# Side-chain replacements in a minibinder against a DUF370 protein

The target, a DUF370 domain-containing protein from a Candidatus Aminicenantes bacterium: MDTVNIGYNNSVMLERIVAVINAEGNAARKLRTAAYSKYKLVEATKGKKTRSMIVMDSGHLVLSILTCETLNERIKRADEIIQVVEPEKVTVNINGINHEI

The starting 93-residue minibinder: MAFIGISEEGDKTILTAYIGGRIILQLTDGISPEDLLEFLKEIAKLLGKKDIASRAETLIETLAIVFDLSEEQEQELIDEFEEFLEEYFEDEQ

The two are predicted to dock like this:
Amino acid sequence: MDTVNIGYNNSVMLERIVAVINAEGNAARKLRTAAYSKYKLVEATKGKKTRSMIVMDSGHLVLSILTCETLNERIKRADEIIQVVEPEKVTVNINGINHEI
Amino acid sequence: MAFIGISEEGDKTILTAYIGGRIILQLTDGISPEDLLEFLKEIAKLLGKKDIASRAETLIETLAIVFDLSEEQEQELIDEFEEFLEEYFEDEQ
């Protein structure tokens, strides 16, 4: 299970992220209004300034104190870790099944 | 993983597609509903049918809100994108 820290002790699942949005501007305001009206707004800011927002595949909008740049970098690092090459193996079969990479 | 980035620079909305943490596509000028469809198609081609299917509804809803699509425009985008997926991936099960 891979998670991305979004500030404080809050994390979201990497694979469930749909969008990362700058918190300033008209787009952000429209998204917050829509999420609030559907009871899908999640404040993970402890009352501090929201700098970014994360749309999850559930439709929830999660507010974060981290900048988009910081979130994007954390997501990139998490993706790189997942894609770390599996250990090279010369596999021999047991139980009659062979594998090669 | 794929996700989109949305930000504003002056009067312009910047729409970015990230795959594997890298920018794959970015739109910065007068983004029309047709541009959104093409944006979605390119993401789908790179992710594959299963990965895009789990995200498509939320992604389209997000874009419709950001770009002020009417309910009719949103539904048309959904219908056209689903048609694309069926045609593009017709041999995948």

The site centered on the target strand from V18 to N22, which paired with the binder's first strand through backbone hydrogen bonds. The binder's second helix lay against target V18, D57 and a helix bearing A27, K30, L31 and K38. Another target helix presented N72, I75 and D79.

All structures and binding outcomes here were computed, not measured. Each mutant was made from the baseline, meaning the best design up to that point, and compared with it. Replacements always refer to the binder.

## 1. E8R/I65M

E8 lay against target G25 and N26 and hydrogen-bonded to the backbone of N26 and A27, while I65 packed against target K30 and L31. The predicted effect was strongly negative.

R8 only grazed target E24. M65 reached target A34, but the binder's E61 lost its salt bridge to target K38. Glutamate can accept hydrogen bonds from backbone amides and arginine cannot, a plausible cause, although M65 may have contributed.

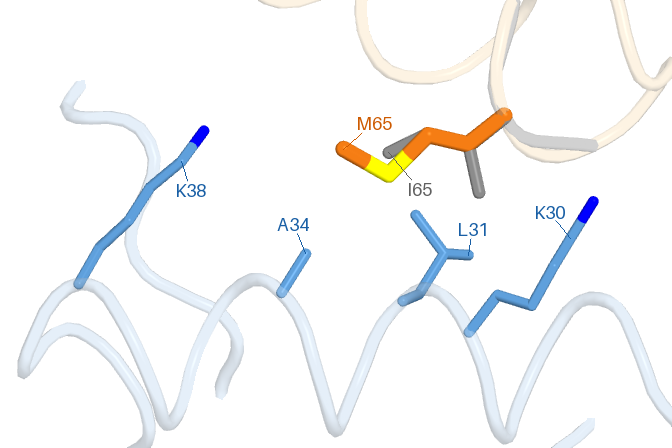
I65M beside target K30, L31, A34 and K38, with the old side chain gray, the new one orange and target residues blue. These views use one predicted model apiece and draw its polar contacts as dashes; some don't hold up in repeat predictions, and the text doesn't count them.

## 2. G5A/I6V

In the pairing strand, G5 skimmed target V20, and I6 formed backbone bonds with target V20 and N22 while covering I21. This pair had a negative predicted effect.

Both positions kept their contacts, but elsewhere binder E8 lost its bond to target N26, and T62 came away from target L31. Small changes in strand bulk may have unsettled the fit, with neither replacement singled out.

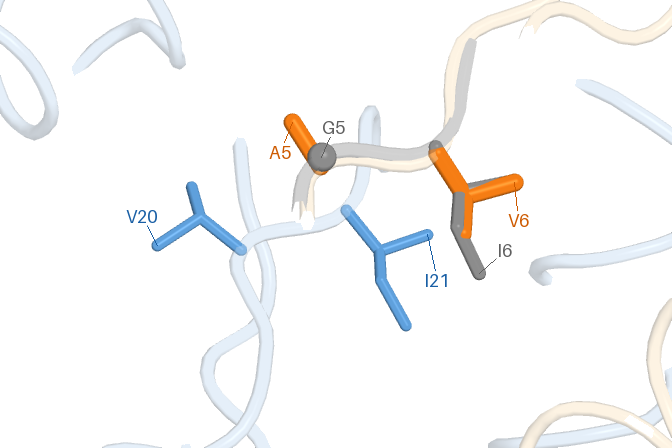
I6V and G5A next to target V20 and I21.

## 3. Y18K/E61W

Y18 hydrogen-bonded to target N72, and E61 formed the salt bridge with target K38. The predicted effect was neutral, so the baseline stayed.

K18 preserved the bond to N72, and W61 spread over target L31, A34, A35 and K38. Added nonpolar contact may have offset the lost charge pair.

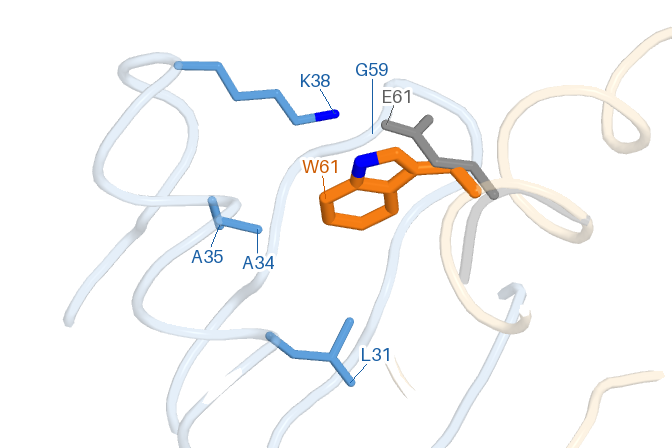
E61W with target L31, A34, A35, K38 and G59.

## 4. L59A

L59, in the second helix, packed against target V18. Here the predicted effect was positive, and the mutant became the baseline.

A59 hardly reached V18, and binder F3 also lost contact with it, while R55 settled against target D57. Leucine may have crowded the area, so that a smaller residue let the helix sit more comfortably.

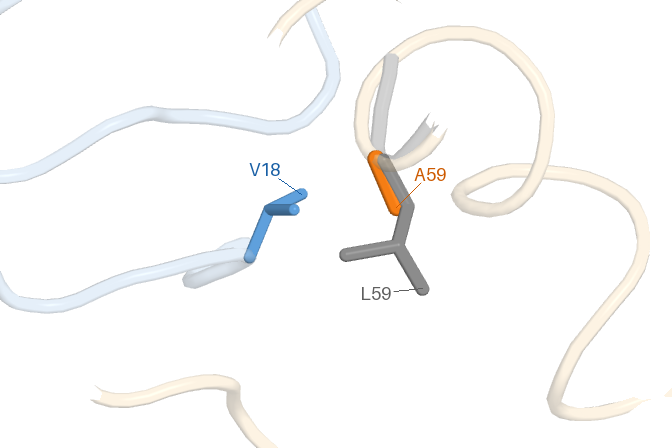
L59A beside target V18.

## 5. F3Y/Y18R

F3 rested among target I17, V20, N72 and I75, and Y18 hydrogen-bonded to that same N72. Together the replacements had a positive predicted effect, and both were carried forward.

Y3 retained the ring's packing and added a hydrogen bond to N72, while R18 now just leaned on that residue. Tyrosine seems suited to a greasy patch with a polar rim, but its contribution was not separated from that of R18.

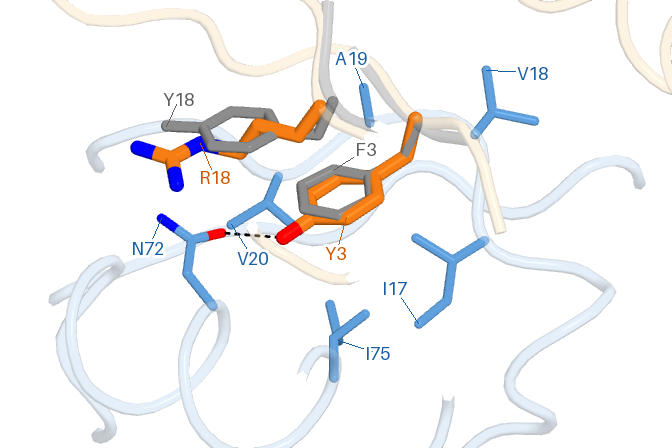
F3Y and Y18R with target I17, V18, A19, V20, N72 and I75.

## 6. G20Y/I65W

G20, in a loop, was in faint contact with target K76 and D79. I65 sat on target K30 and L31. The predicted effect proved strongly negative.

Y20 packed against target L14 and D79, and W65 against L31 and A34. However, binder M1 lost its backbone bond to D79, and binder R22 came near the like-charged target K76. Either large ring could have disturbed its neighbors, despite making contacts of its own.

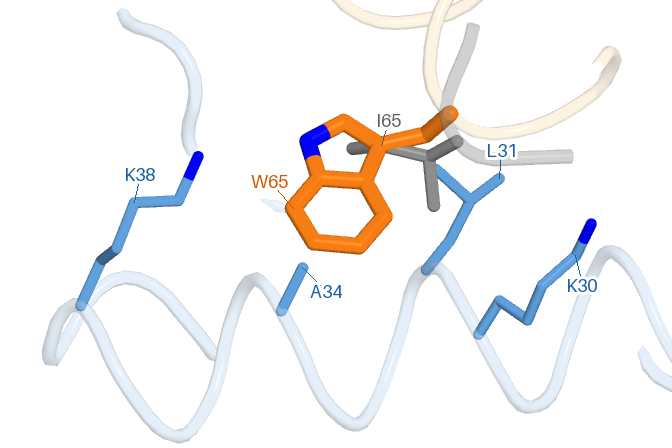
I65W against target K30, L31, A34 and K38.

## 7. T16K/R55K

T16 had no lasting target contact. R55 hydrogen-bonded to the backbone of target I17 and packed against V18 and D57. The predicted effect was neutral, and neither replacement was kept.

K16 also stayed clear of the target. K55 bonded to the backbone of target E15 and I17 and lay along R16 and V18, apparently an even trade between two long hydrogen-bond donors.

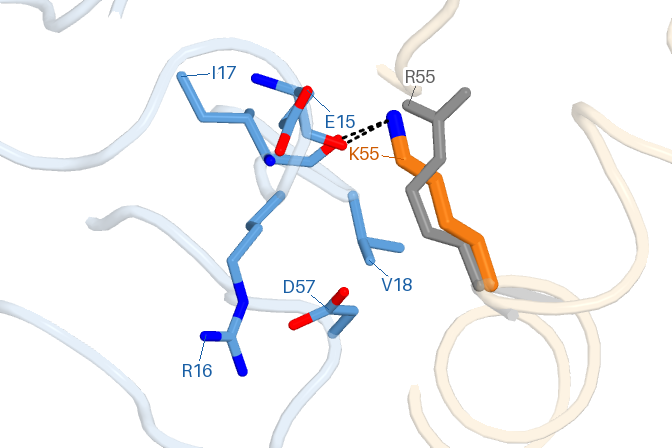
R55K near target E15, R16, I17, V18 and D57.

## 8. I4L/R55K

I4 paired through its backbone with target V18 and V20 and packed on A19, while R55 contacted target I17, V18 and D57. There was no appreciable predicted effect.

L4 reproduced the isoleucine's contacts, as might be expected of a nonpolar residue of equal size. K55 again reached the backbone of target E15 and I17.

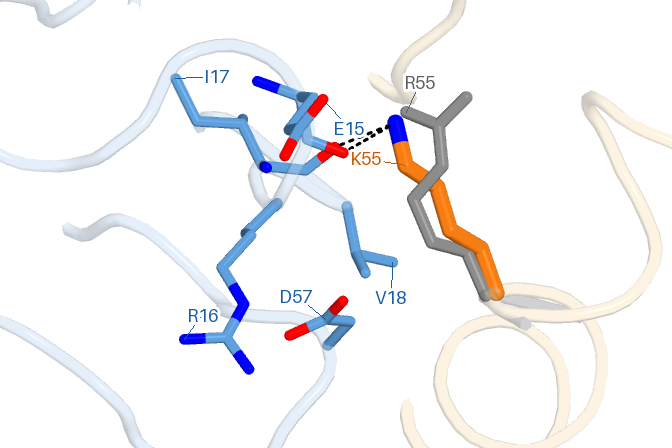
R55K, from the I4L/R55K mutant, with target E15, R16, I17, V18 and D57.

## 9. R55K

This mutant changed only R55, with its bond to target I17 and its packing on V18 and D57. Its predicted effect was neutral, leaving the baseline in place.

K55 held on to I17 and V18 but not D57. Either basic side chain seemed able to serve the exposed backbone here.

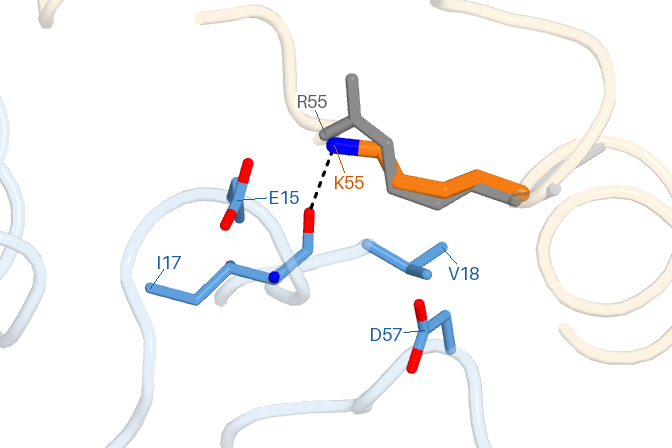
R55K beside target E15, I17, V18 and D57.

## 10. G48T/R55K

G48 sat in a loop without steady target contact, and R55 still engaged target I17, V18 and D57. The predicted effect was positive, making this the new baseline.

T48 remained off the interface, and K55 bonded to the backbone of target E15 and I17. Binder Y3 lost its packing on target N72, and T58 its packing on target D57. Since R55K alone had been neutral, the gain probably needed T48, by itself or with K55. The contacts did not explain it, though a stiffer loop is one possibility.

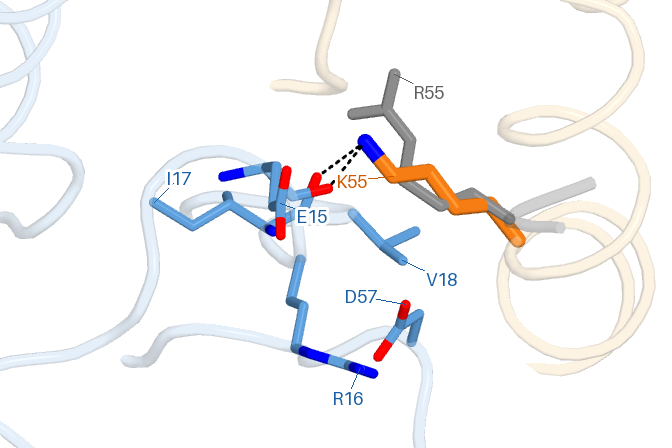
R55K, from the G48T/R55K mutant, with target E15, R16, I17, V18 and D57.

## 11. I4M/G20A

I4 paired with target V18 and V20 and covered A19, and G20 brushed target K76 and D79. A strongly negative predicted effect followed.

M4 kept the pairing and added packing on V18, while A20 made no steady contact. The binder shifted, with its I24 and D35 meeting target I101 and N95 and its R18 leaving target N72. The loop may need glycine's backbone freedom, which would also fit mutant 6, but M4 could not be ruled out.

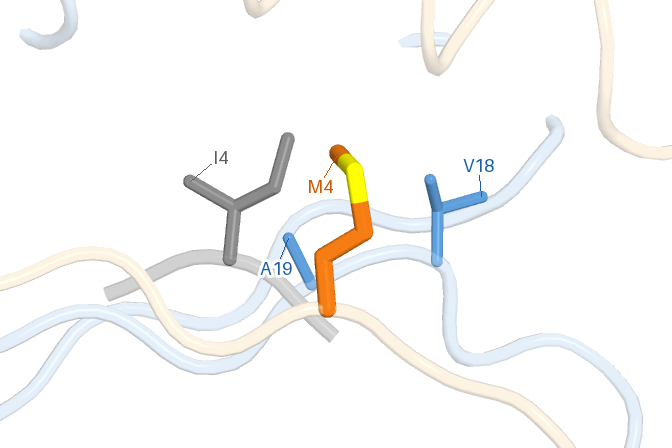
I4M next to target V18 and A19.

## 12. I4L

Only I4 changed, the strand residue bonded to target V18 and V20 and resting on A19. The predicted effect was neutral.

L4 made the same contacts, suggesting that the exact branching of this nonpolar side chain mattered little.

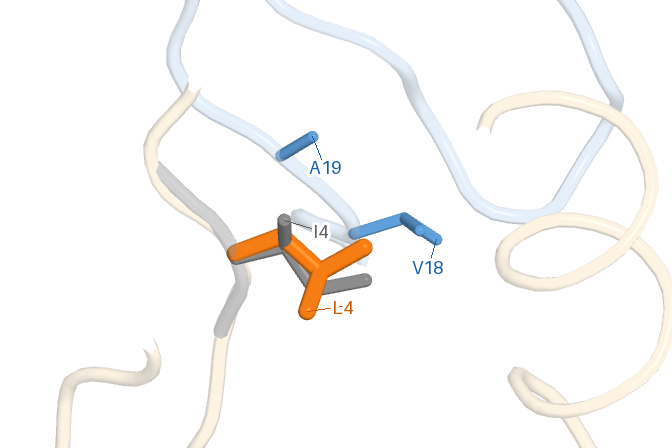
I4L beside target V18 and A19.

## 13. S32T

S32 was a loop residue with no persistent target contact. Replacing it had no appreciable predicted effect.

T32 made no such contact either, so the extra methyl group probably had little to influence.

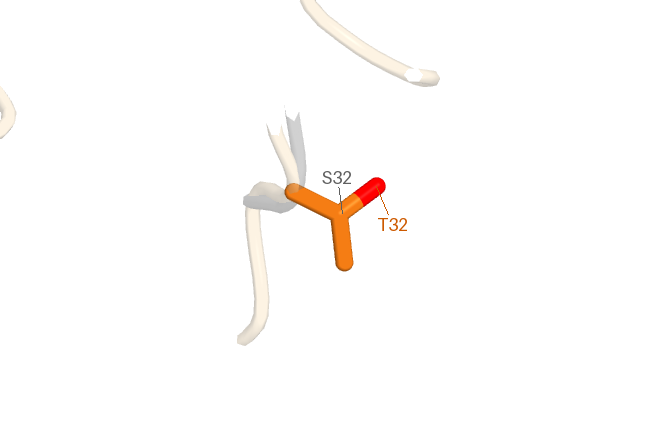
S32T, with no target residue close enough to be drawn.

## 14. I6V/D68F

I6 paired with target V20 and N22 and covered I21, and D68 formed a salt bridge with target K30. For this combination the predicted effect was negative.

V6 kept the strand contacts, whereas F68 could only lie against K30. Binder V66 lost its backbone bond to K30, and E8 its packing on target A27. Removing the lysine's charge partner is a likely cost, but I6V was also present in mutant 2 and may share the blame.

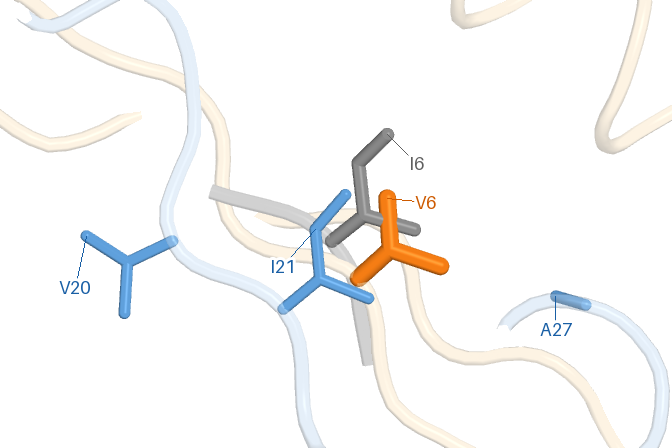
I6V with target V20, I21 and A27.

## 15. R18Q/I65F

R18 leaned on target N72. I65 packed against target K30 and L31 and bonded to K30 through its backbone. The predicted effect came out negative.

Q18 scarcely reached N72, and F65 moved from K30 toward target L31 and A34. Binder V66 lost its bond to K30, and E8 its packing on target N26 and A27. As with methionine and tryptophan at 65, reaching A34 may have cost the fit nearby, though each came with another replacement.

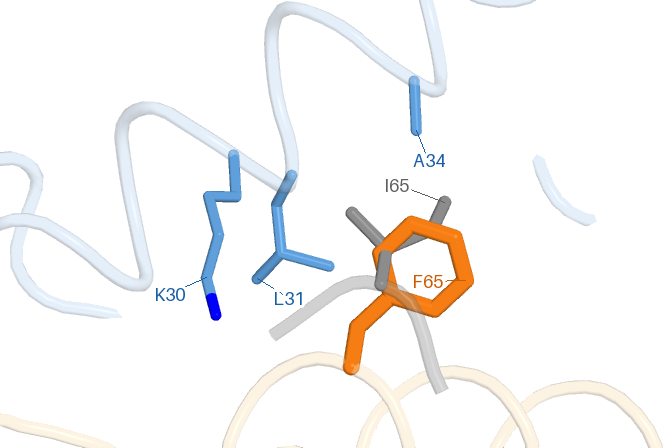
I65F against target K30, L31 and A34.

## 16. I4R

I4 again supplied backbone bonds to target V18 and V20 and packing on A19. This single replacement had a strongly negative predicted effect.

The binder shifted, and R4 turned up against target I75, in a salt bridge with D79. Its strand bonds were gone, as were the contacts of binder M1 with target L14, E15 and D79. A charged group probably could not be accommodated over A19, and the new salt bridge did not compensate.

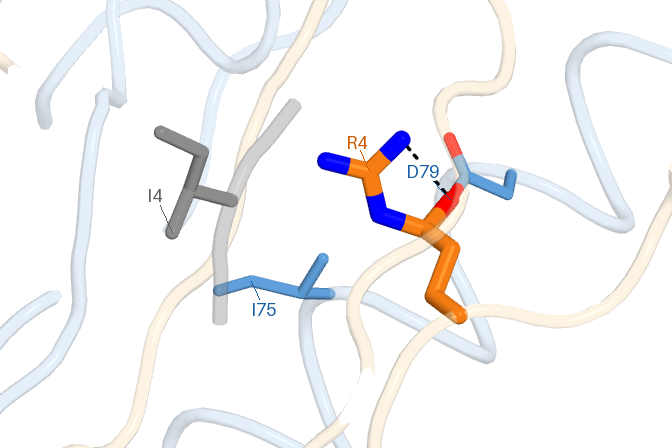
I4R with target I75 and D79.

## 17. I4L/Q26E

I4 contacted target V18, A19 and V20, while Q26, in the third strand, had no steady target contact. The predicted effect was neutral, and the baseline stood.

L4 once more matched isoleucine, and binder T58 regained packing on target D57. E26 stayed off the interface, where its charge presumably mattered little.

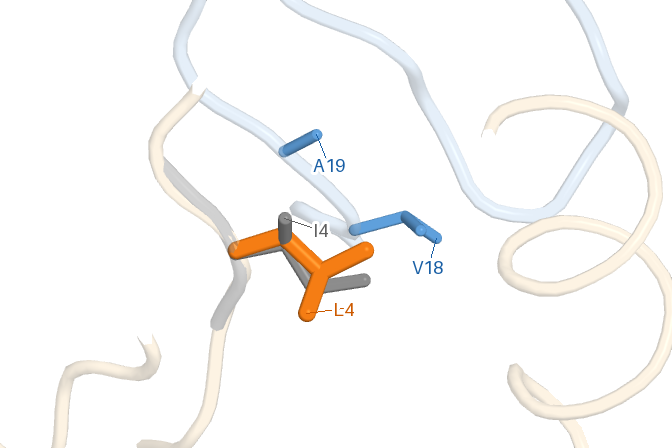
I4L, from the I4L/Q26E mutant, next to target V18 and A19.

## The best design and what the target favors

Mutant 10, carrying F3Y/Y18R/G48T/R55K/L59A, was best overall. It was predicted to be far better than the start, with a confidently modelled interface.

Its sequence: MAYIGISEEGDKTILTARIGGRIILQLTDGISPEDLLEFLKEIAKLLTKKDIASKAETAIETLAIVFDLSEEQEQELIDEFEEFLEEYFEDEQ

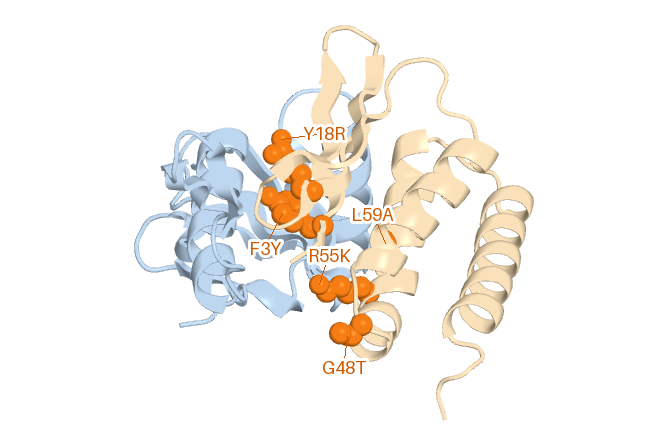
The final complex, with the target pale blue, the binder pale orange and side chains that differ from the start as orange spheres.

The predictions favored a binder strand paired with target V18, V20 and N22 through positions 4 and 6. Position 4 suited isoleucine or leucine over target A19, and the best design kept isoleucine at 6 over target I21. Tyrosine at 3, introduced with arginine at 18, combined packing on target I17, V20 and I75 with a hydrogen bond to N72.

Along the binder's helix, the predictions favored lysine or arginine at 55 for the target backbone around I17, and alanine over leucine at 59 beside target V18. Compact T62, I65 and V66 covered target L31. Acidic residues flanked this patch, with E8 at the backbone of target N26 and A27 and D68 at target K30.

The clearest thing to avoid was arginine at 4. On the weaker evidence of paired replacements, the predictions also disfavored valine at 6, methionine or aromatics at 65, replacing G20, and giving up the acids at 8 or 68. New contacts were generally a poor trade when they disturbed the strand pairing or the hold on the target's K30 helix.